Nanobody variants against a DUF3052 domain-containing protein

Target, a DUF3052 domain-containing protein: MSVISKLQIKPGQSVVVLGKPDDVQLEIEAAGDAAAADAVLAFVTTSGDLLGTDAQAALAAARRDALAWVAYPKGGKLGTDLNRDTLAAALSERGVRPVRQVAIDDTWSALRFRPGD

Starting binder, a nanobody (VHH): EVQLVESGGGLVQPGGSLRLSCAASGFTLQYYVMSWVRQAPGKGLEWIGRIDLDGSTAYNPSLKSLVTISRDNSKNTLYLQMNSLRAEDTATYYCAKDEEDDGPGPGIKNIDYWGQGTTVTVSS

Folding the sequences together gives this model.
């Protein structure tokens, strides 16, 4: 199954990808404004990155119930202090809830968020 | 430290119902795909089904009409409701924490933690 299909992105939907490392291959024609995109995929490496503009764009997308994904390194890779539990808990405190996780590659996983409550 | 503790097994009559519980600790159950599997005496492991982060479920097609998986996130507990029990449902039942990220799929190959199991005996 392709990463695009795992992310539930359908043909014709606009996608914005934020903070993606150069060595990650997504085969997505990303374009446009994160505030209007059908899907936002933000890469974060550490808990400090959750305070940045990329993570905020993903949270805004989640709050409008777009396809909002936050990618993070799995298994402590890249020196991350994040894991599934800590990422999910941190963003749950900010008005969204985790609903799905998928693998992007051997290093990165992504959590999908939707509006909380 | 991750722990999964199954309970609620026991002796039940054919046609009866039973609800199994799986108390999780060391992680937040809601944030993981959780599965139920079983092993009948002398048989291999059989995948029953799973519950995803959003609460959606998927089941082994051969068991779909007999089982329901649910959870209580406030108690960090997973449940398996079994109905219309038959002698062939006699097995040890395990809950499992699935490390696989990729949503619904049959199988047990991606599971990183297993409980010790609870035994259900359906008397004939």
């Amino acid at each position: 199954m392709s990463v695009i299909s795992k992310l539930q992105i359908k043909p014709g939907q606009s996608v914005v990808v934020l903070g993606k490392p150069d060595d990650v291959q997504l085969e997505i024609e990303a374009a446009g404004d994160a505030a209007a995109a059908d899907a936002v995929l933000a890469f974060v490496t550490t808990s400090g990155d959750l305070l940045g503009t990329d993570a905020q764009a993903a949270l805004a997308a989640a709050r409008r119930d777009a396809l909002a994904w936050v990618a993070y390194p799995k298994g402590g890779k890249l020196g991350t202090d994040l894991n599934r539990d800590t990422l999910a808990a941190a963003l749950s405190e900010r008005g969204v809830r985790p609903v799905r996780q998928v693998a992007i590659d051997d290093t990165w996983s992504a959590l999908r968020f939707r509006p909380g409550d | 430290e991750v722990q999964l503790v199954e309970s609620g097994g026991g002796l039940v009559q054919p046609g009866g119902s039973l609800r199994l519980s799986c108390a999780a600790s060391g992680f937040t159950l809601q944030y993981y795909v959780m599965s139920w599997v079983r092993q009948a005496p002398g048989k291999g492991l059989e995948w029953i089904g799973r519950i995803d982060l959003d609460g959606s479920t998927a089941y082994n097609p051969s068991l779909k009409s007999l089982v329901t998986i649910s959870r209580d996130n406030s108690k960090n507990t997973l449940y398996l409701q079994m109905n219309s029990l038959r002698a062939e449902d006699t097995a040890t039942y395990y809950c499992a924490k699935d490390e696989e990220d990729d949503g619904p799929g049959p199988g047990i190959k991606n599971i990183d933690y297993w409980g010790q199991g609870t035994t259900v005996t359906v008397s004939s």

The target site combines helical residues (Arg84, Asp85, Ala88, Ala89, Ser92), strand residues Pro98 to Ala103, and loop residue Lys74. All structures and outcomes here are computed, with no experiment behind them. Numbering is sequential along each chain and follows no antibody scheme. Each round mutates the current lead, the best binder so far, and is judged against it; only improvements carry forward.

Round 1. Problem: Binder Phe27 (CDR1) grazes target Asp85, while binder Asp101 (CDR3) forms a salt bridge with target Arg84 and hydrogen-bonds to Gln101, Ser109 and the Val102 backbone. Is p.Phe27Pro + p.Asp101Pro cause for worry? Solution: Yes, binding is predicted to worsen greatly, and no reliable pose emerges. Proline lacks both charge and a backbone NH, which may matter at 101, but either mutation could be responsible.

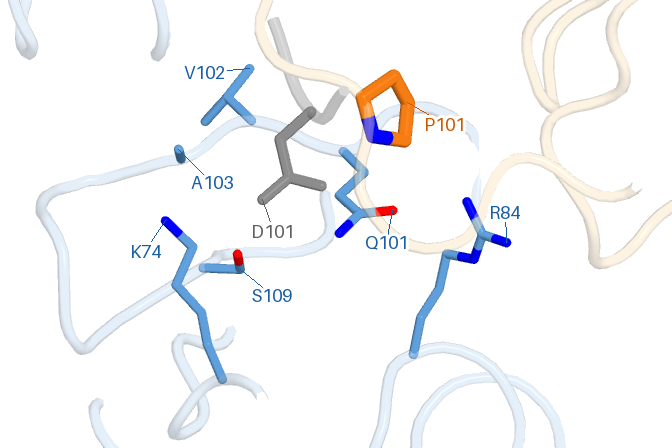
Close-up of p.Asp101Pro, with the old side chain gray, the new one orange, and target residues including Arg84, Gln101 and Val102 blue. Dashes in these pictures mark polar contacts in a single prediction; the text goes by what most predictions agree on, which may be fewer bonds.

Round 2. Problem: In CDR3, Asp98 brushes target Arg84, the salt-bridge partner of binder Asp101. What is the verdict on p.Asp98Glu + p.Asp101Met? Solution: Detrimental, by prediction. The binder cannot be placed confidently. Losing the acid at 101 is a plausible cause, though the mutations are not separated.

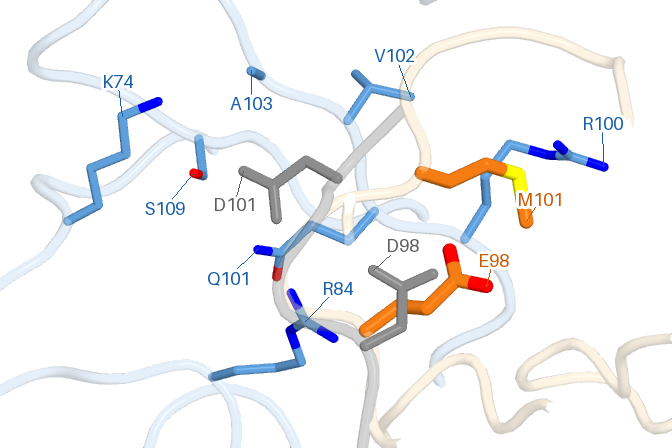
Close-up of p.Asp98Glu + p.Asp101Met with target Lys74, Arg84, Arg100 and Gln101.

Round 3. Problem: Lys109 in CDR3 has no lasting target contact. What happens when the binder carries p.Lys109Ser? Solution: Predicted binding stays about level. Serine makes no lasting contact either, and the current lead keeps lysine.

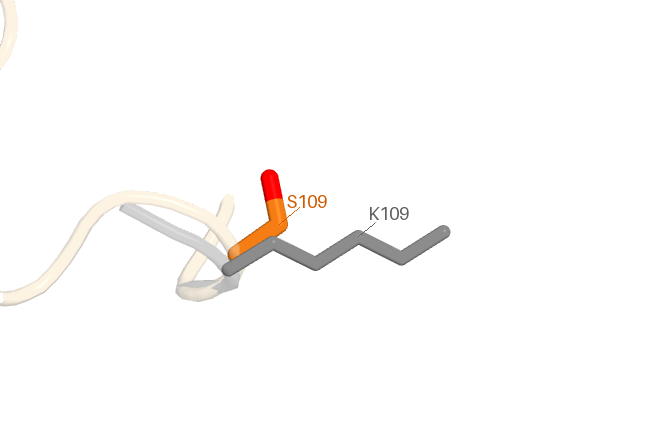
Close-up of p.Lys109Ser, with no target residue near enough to draw.

Round 4. Problem: In CDR2, Leu53 rests against target Pro98, Val99 and Arg100, while Ala58 has no stable contact. Would binding be better or worse after p.Leu53Ile + p.Ala58Asn? Solution: Better, as modelled, and this becomes the current lead. Ile53 meets the same residues and Asn58 remains unengaged. Isoleucine branches closer to the backbone and may fit the strand better, but this round alone cannot assign credit.

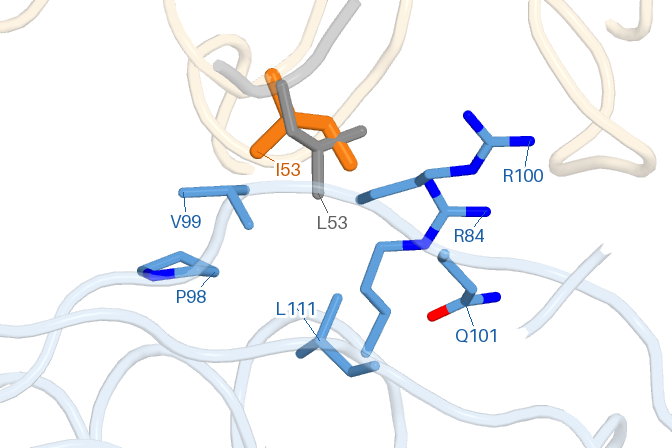
Close-up of p.Leu53Ile with target Pro98, Val99 and Arg100.

Round 5. Problem: Binder Thr28 (CDR1) hydrogen-bonds to target Asp85 through backbone and side chain, and binder Ile53 lies on the strand. Agree or disagree that p.Thr28Trp + p.Ile53Met improves on the current lead? Solution: Disagree; predicted binding is far worse. Trp28 trades the side-chain bond for packing, and Met53 additionally reaches target Leu111. Binder Asp101 gains salt bridges to target Lys74 and Arg84, while binder Glu100 loses its bond to target Ser109. Lost hydrogen bonds or excess bulk may outweigh the gains.

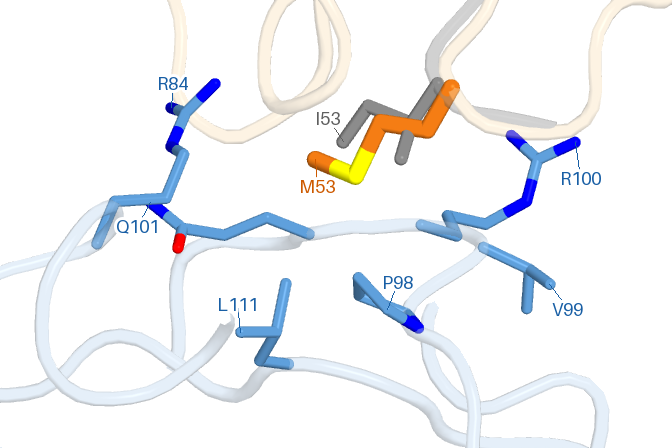
Close-up of p.Ile53Met with target Pro98, Val99, Arg100 and Leu111.

Round 6. Problem: Binder Asp54 (CDR2) sits against target Val99, and binder Gly103 (CDR3) skims target Arg100. State how p.Asp54Asn + p.Gly103Lys alters the interaction. Solution: The computed interaction is greatly diminished, without a dependable pose. Both mutations make the binder more positive, which may suit this arginine-bearing surface poorly.

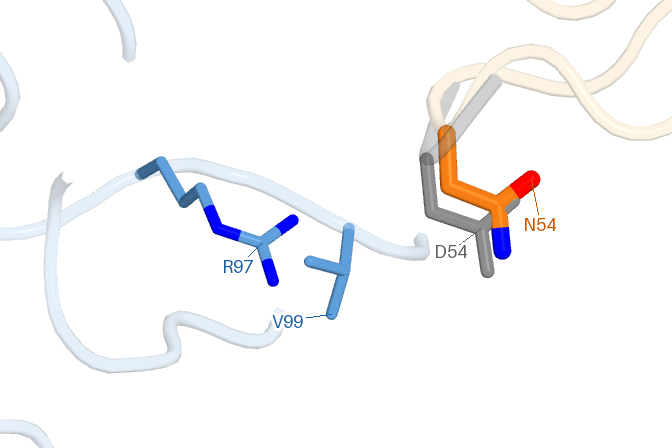
Close-up of p.Asp54Asn with target Arg97 and Val99.

Round 7. Problem: Binder Ile53 covers target Pro98, Val99 and Arg100. Should one worry about p.Ile53Val? Solution: Yes, binding is predicted to fall sharply, and the pose becomes uncertain. Valine keeps the branching but is one carbon smaller, so it probably underfills this patch.

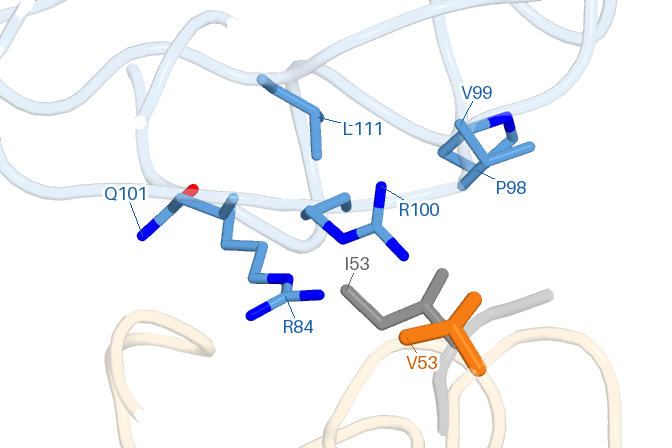
Close-up of p.Ile53Val with target Pro98, Val99 and Arg100.

Round 8. Problem: With binder Ile53 on that same patch, what is the verdict on p.Ile53Leu? Solution: Predicted to be detrimental, although leucine touches the same residues. Because binder Asn58 stays, this reversal isolates a benefit of isoleucine. The two side chains are isomers, so shape is the likely difference.

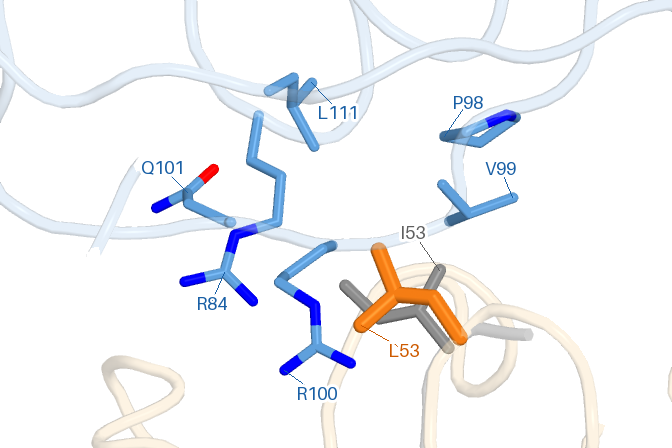
Close-up of p.Ile53Leu with target Pro98, Val99 and Arg100.

Round 9. Problem: In CDR1, Phe27 grazes target Asp85. Binder Tyr31 lies across target Asp85, Ala88, Ala89 and Pro98, its backbone bonded to Arg84. What happens with p.Phe27Met + p.Tyr31Phe? Solution: Modelled binding deteriorates severely, leaving no trustworthy pose. The tyrosine hydroxyl may matter, or Phe27 may support the loop's shape.

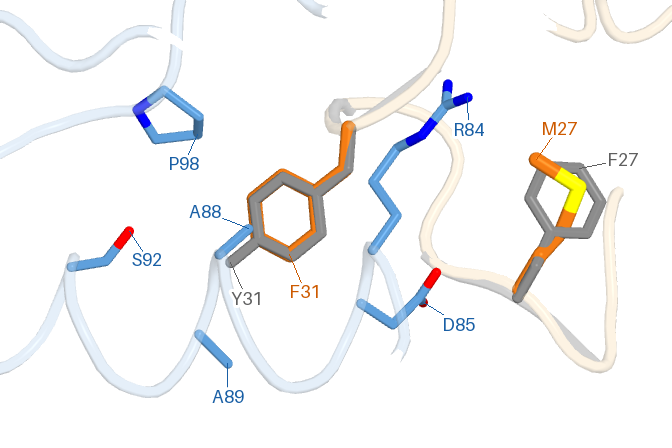
Close-up of p.Phe27Met + p.Tyr31Phe with target Arg84, Asp85, Ala88 and Pro98.

Round 10. Problem: In CDR3, Asp102 pairs with target Lys6 and hydrogen-bonds to the target's Ala103 backbone; binder Pro104 has no stable contact. Would binding be better or worse after p.Asp102Leu + p.Pro104His? Solution: Worse, according to the prediction. Both new residues touch target Met1, and Leu102 also meets target Lys6. This packing may not repay the lost polar contacts.

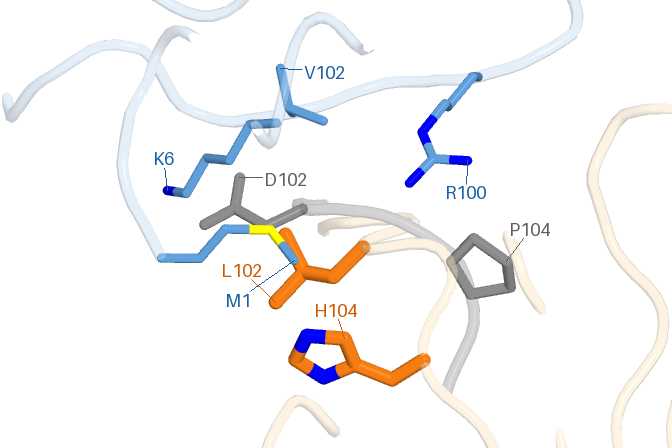
Close-up of p.Asp102Leu + p.Pro104His with target Met1 and Lys6, the old binder overlaid on the new pose.

Round 11. Problem: In the current lead, Asp101 only brushes target Gln101 and Val102. Agree or disagree that p.Asp101Ser gives a better binder? Solution: Disagree; it is expected to bind worse. Ser101 packs against target Arg100 and hydrogen-bonds to the target's Gln101 backbone, but binder Asp102 loses its salt bridge to target Lys6. Negative charge near this basic surface may be worth more than the added contacts.

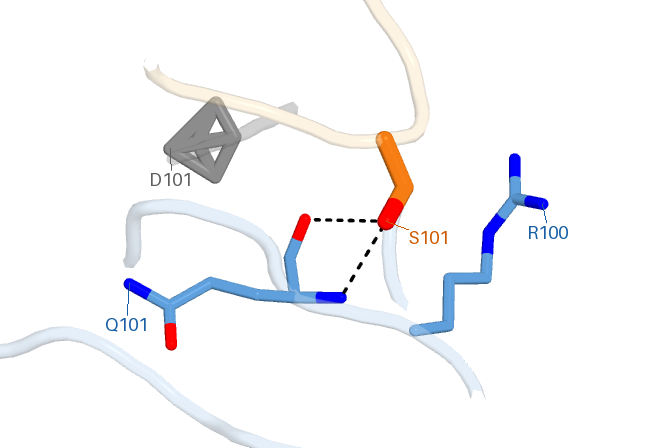
Close-up of p.Asp101Ser with target Arg100 and Gln101, the old binder overlaid on the new pose.

Round 12. Problem: Asp98 in CDR3 now has no persistent target contact. State how p.Asp98His alters the interaction. Solution: The predicted interaction is enhanced, making this the current lead. His98 has no persistent contact either, so direct contacts do not explain the gain.

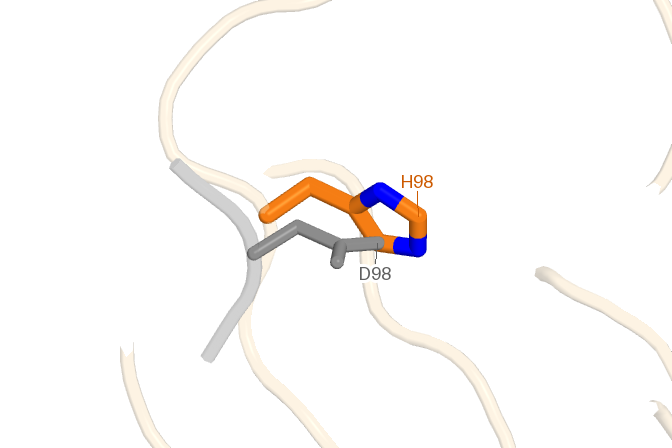
Close-up of p.Asp98His, with no target residue near enough to draw.

Round 13. Problem: Binder Glu100 (CDR3) now forms a salt bridge with target Arg84, hydrogen-bonds to Gln101 and Ser109, and touches Ala103. Binder Asp101 pairs with target Arg100 and bonds backbone to backbone with Gln101. Is p.Glu100Met + p.Asp101Gln grounds for concern? Solution: Yes, predicted binding is far worse. Only packing remains at these positions: Met100 against target Gln101 and Ala103, and binder Gln101 against target Arg100. Losing both acids and their bonds is the likely cause.

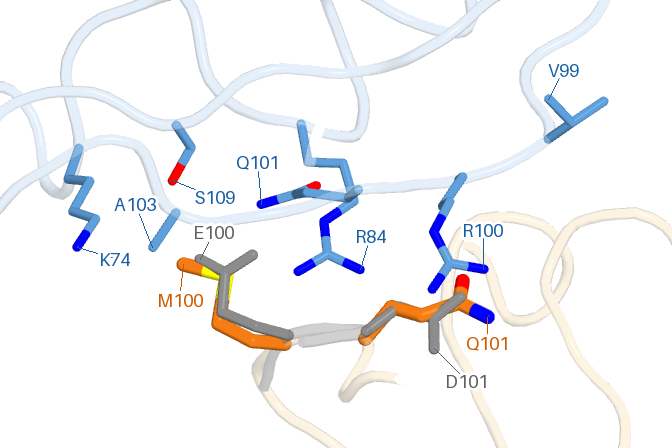
Close-up of p.Glu100Met + p.Asp101Gln with target Arg84, Arg100, Gln101 and Ala103.

Round 14. Problem: Neither Pro106 nor Ile108 in CDR3 consistently touches the target. What is the verdict on p.Pro106Gly + p.Ile108Met? Solution: Beneficial, as computed, and both join the current lead. Neither new residue engages the target. Binder Asp101 gains packing against target Gln101, while binder Glu100 loses packing and binder Asp102 loses its salt bridge. The loop may settle more favorably, but the contacts offer no clear explanation.

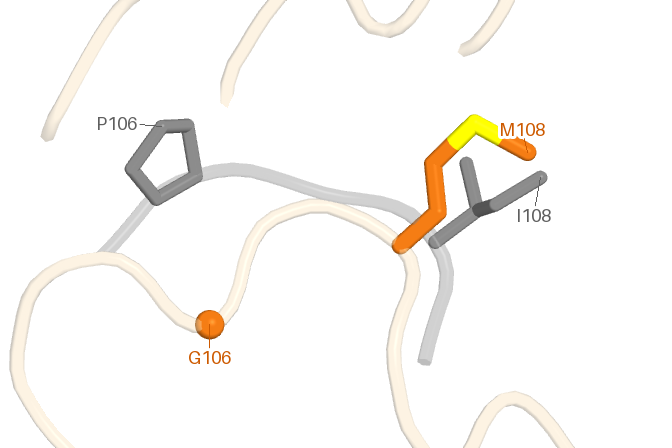
Close-up of p.Pro106Gly + p.Ile108Met, the old binder overlaid on the new pose, with no target residue near enough to draw.

Round 15. Problem: Binder Asp101 holds target Arg100 by a salt bridge and target Gln101 by packing and a backbone hydrogen bond. What happens with p.Asp101Pro alone? Solution: Predicted binding deteriorates greatly. Pro101 keeps no stable contact, and new contacts from binder Glu100 to target Gln101 and Ser109 do not compensate. The missing charge and constrained backbone probably both contribute.

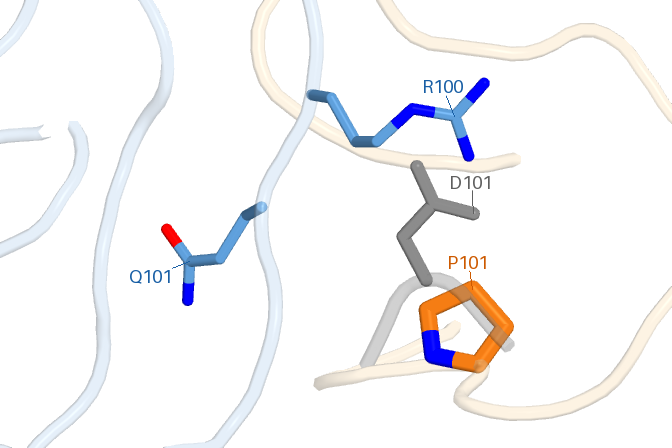
Close-up of p.Asp101Pro with target Arg100 and Gln101.

Round 16. Problem: Binder Tyr32 (CDR1) leans on target Arg84 and Asp85, hydrogen-bonding to the latter. Would binding be better or worse after p.Tyr32Leu? Solution: Far worse, as modelled. Leu32 retains only target Arg84, which now has the like charge of binder Lys97 nearby. Binder Asp101 also loses hold of target Gln101, although binder Glu100 gains contact with target Ala103. Tyrosine's ring and hydroxyl seem to anchor the binder on the helix.

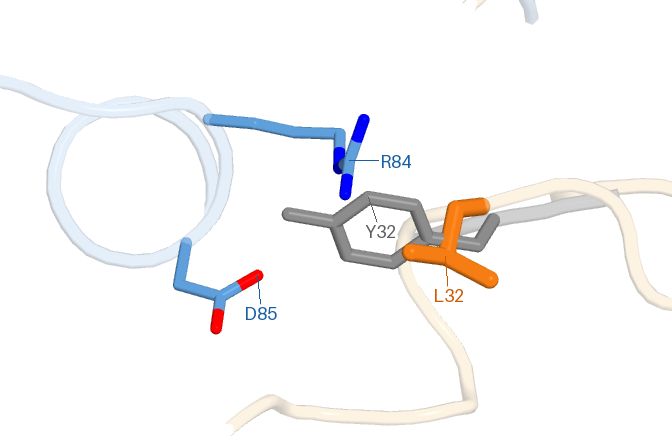
Close-up of p.Tyr32Leu with target Arg84 and Asp85.

The best design is that of round 14, carrying p.Leu53Ile + p.Ala58Asn + p.Asp98His + p.Pro106Gly + p.Ile108Met. Its interface is confidently modelled, and it is predicted to bind far better than the start.

Its sequence: EVQLVESGGGLVQPGGSLRLSCAASGFTLQYYVMSWVRQAPGKGLEWIGRIDIDGSTNYNPSLKSLVTISRDNSKNTLYLQMNSLRAEDTATYYCAKHEEDDGPGGGMKNIDYWGQGTTVTVSS

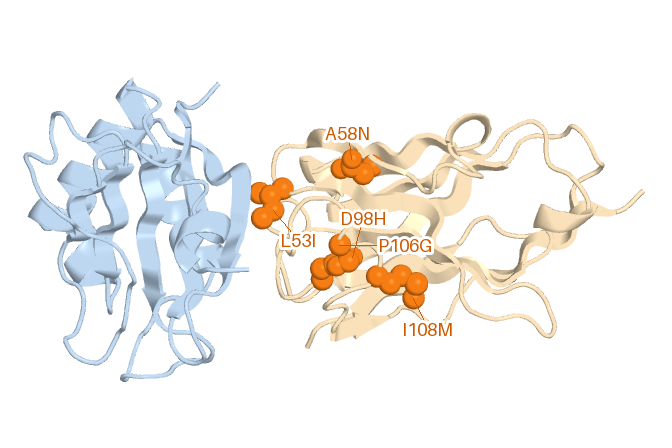
The whole final complex, target pale blue and binder pale orange, with side chains that differ from the start as orange spheres.

Against this target, the predictions favor three features. At the helix, binder Thr28 and Tyr32 offer hydroxyl-bearing side chains to target Asp85, while binder Tyr31 spreads an aromatic residue over target Arg84, Asp85, Ala88 and Pro98; of these, only Tyr32 is tested alone. At the strand, binder position 53 prefers isoleucine to leucine or valine, with binder Asp54 alongside on target Val99. In CDR3, acids face basic partners: in the final model, Glu100 pairs with target Lys74 and Asp101 with target Arg100, though these pairings shift between variants.

The predictions also favor binder His98 and the Gly106 and Met108 pair, despite their lack of direct contact. They disfavor proline or serine at binder position 101, leucine at 32, and every tested combination that removes an acid from 54, 100, 101 or 102. Extra contacts alone do not ensure better predicted binding.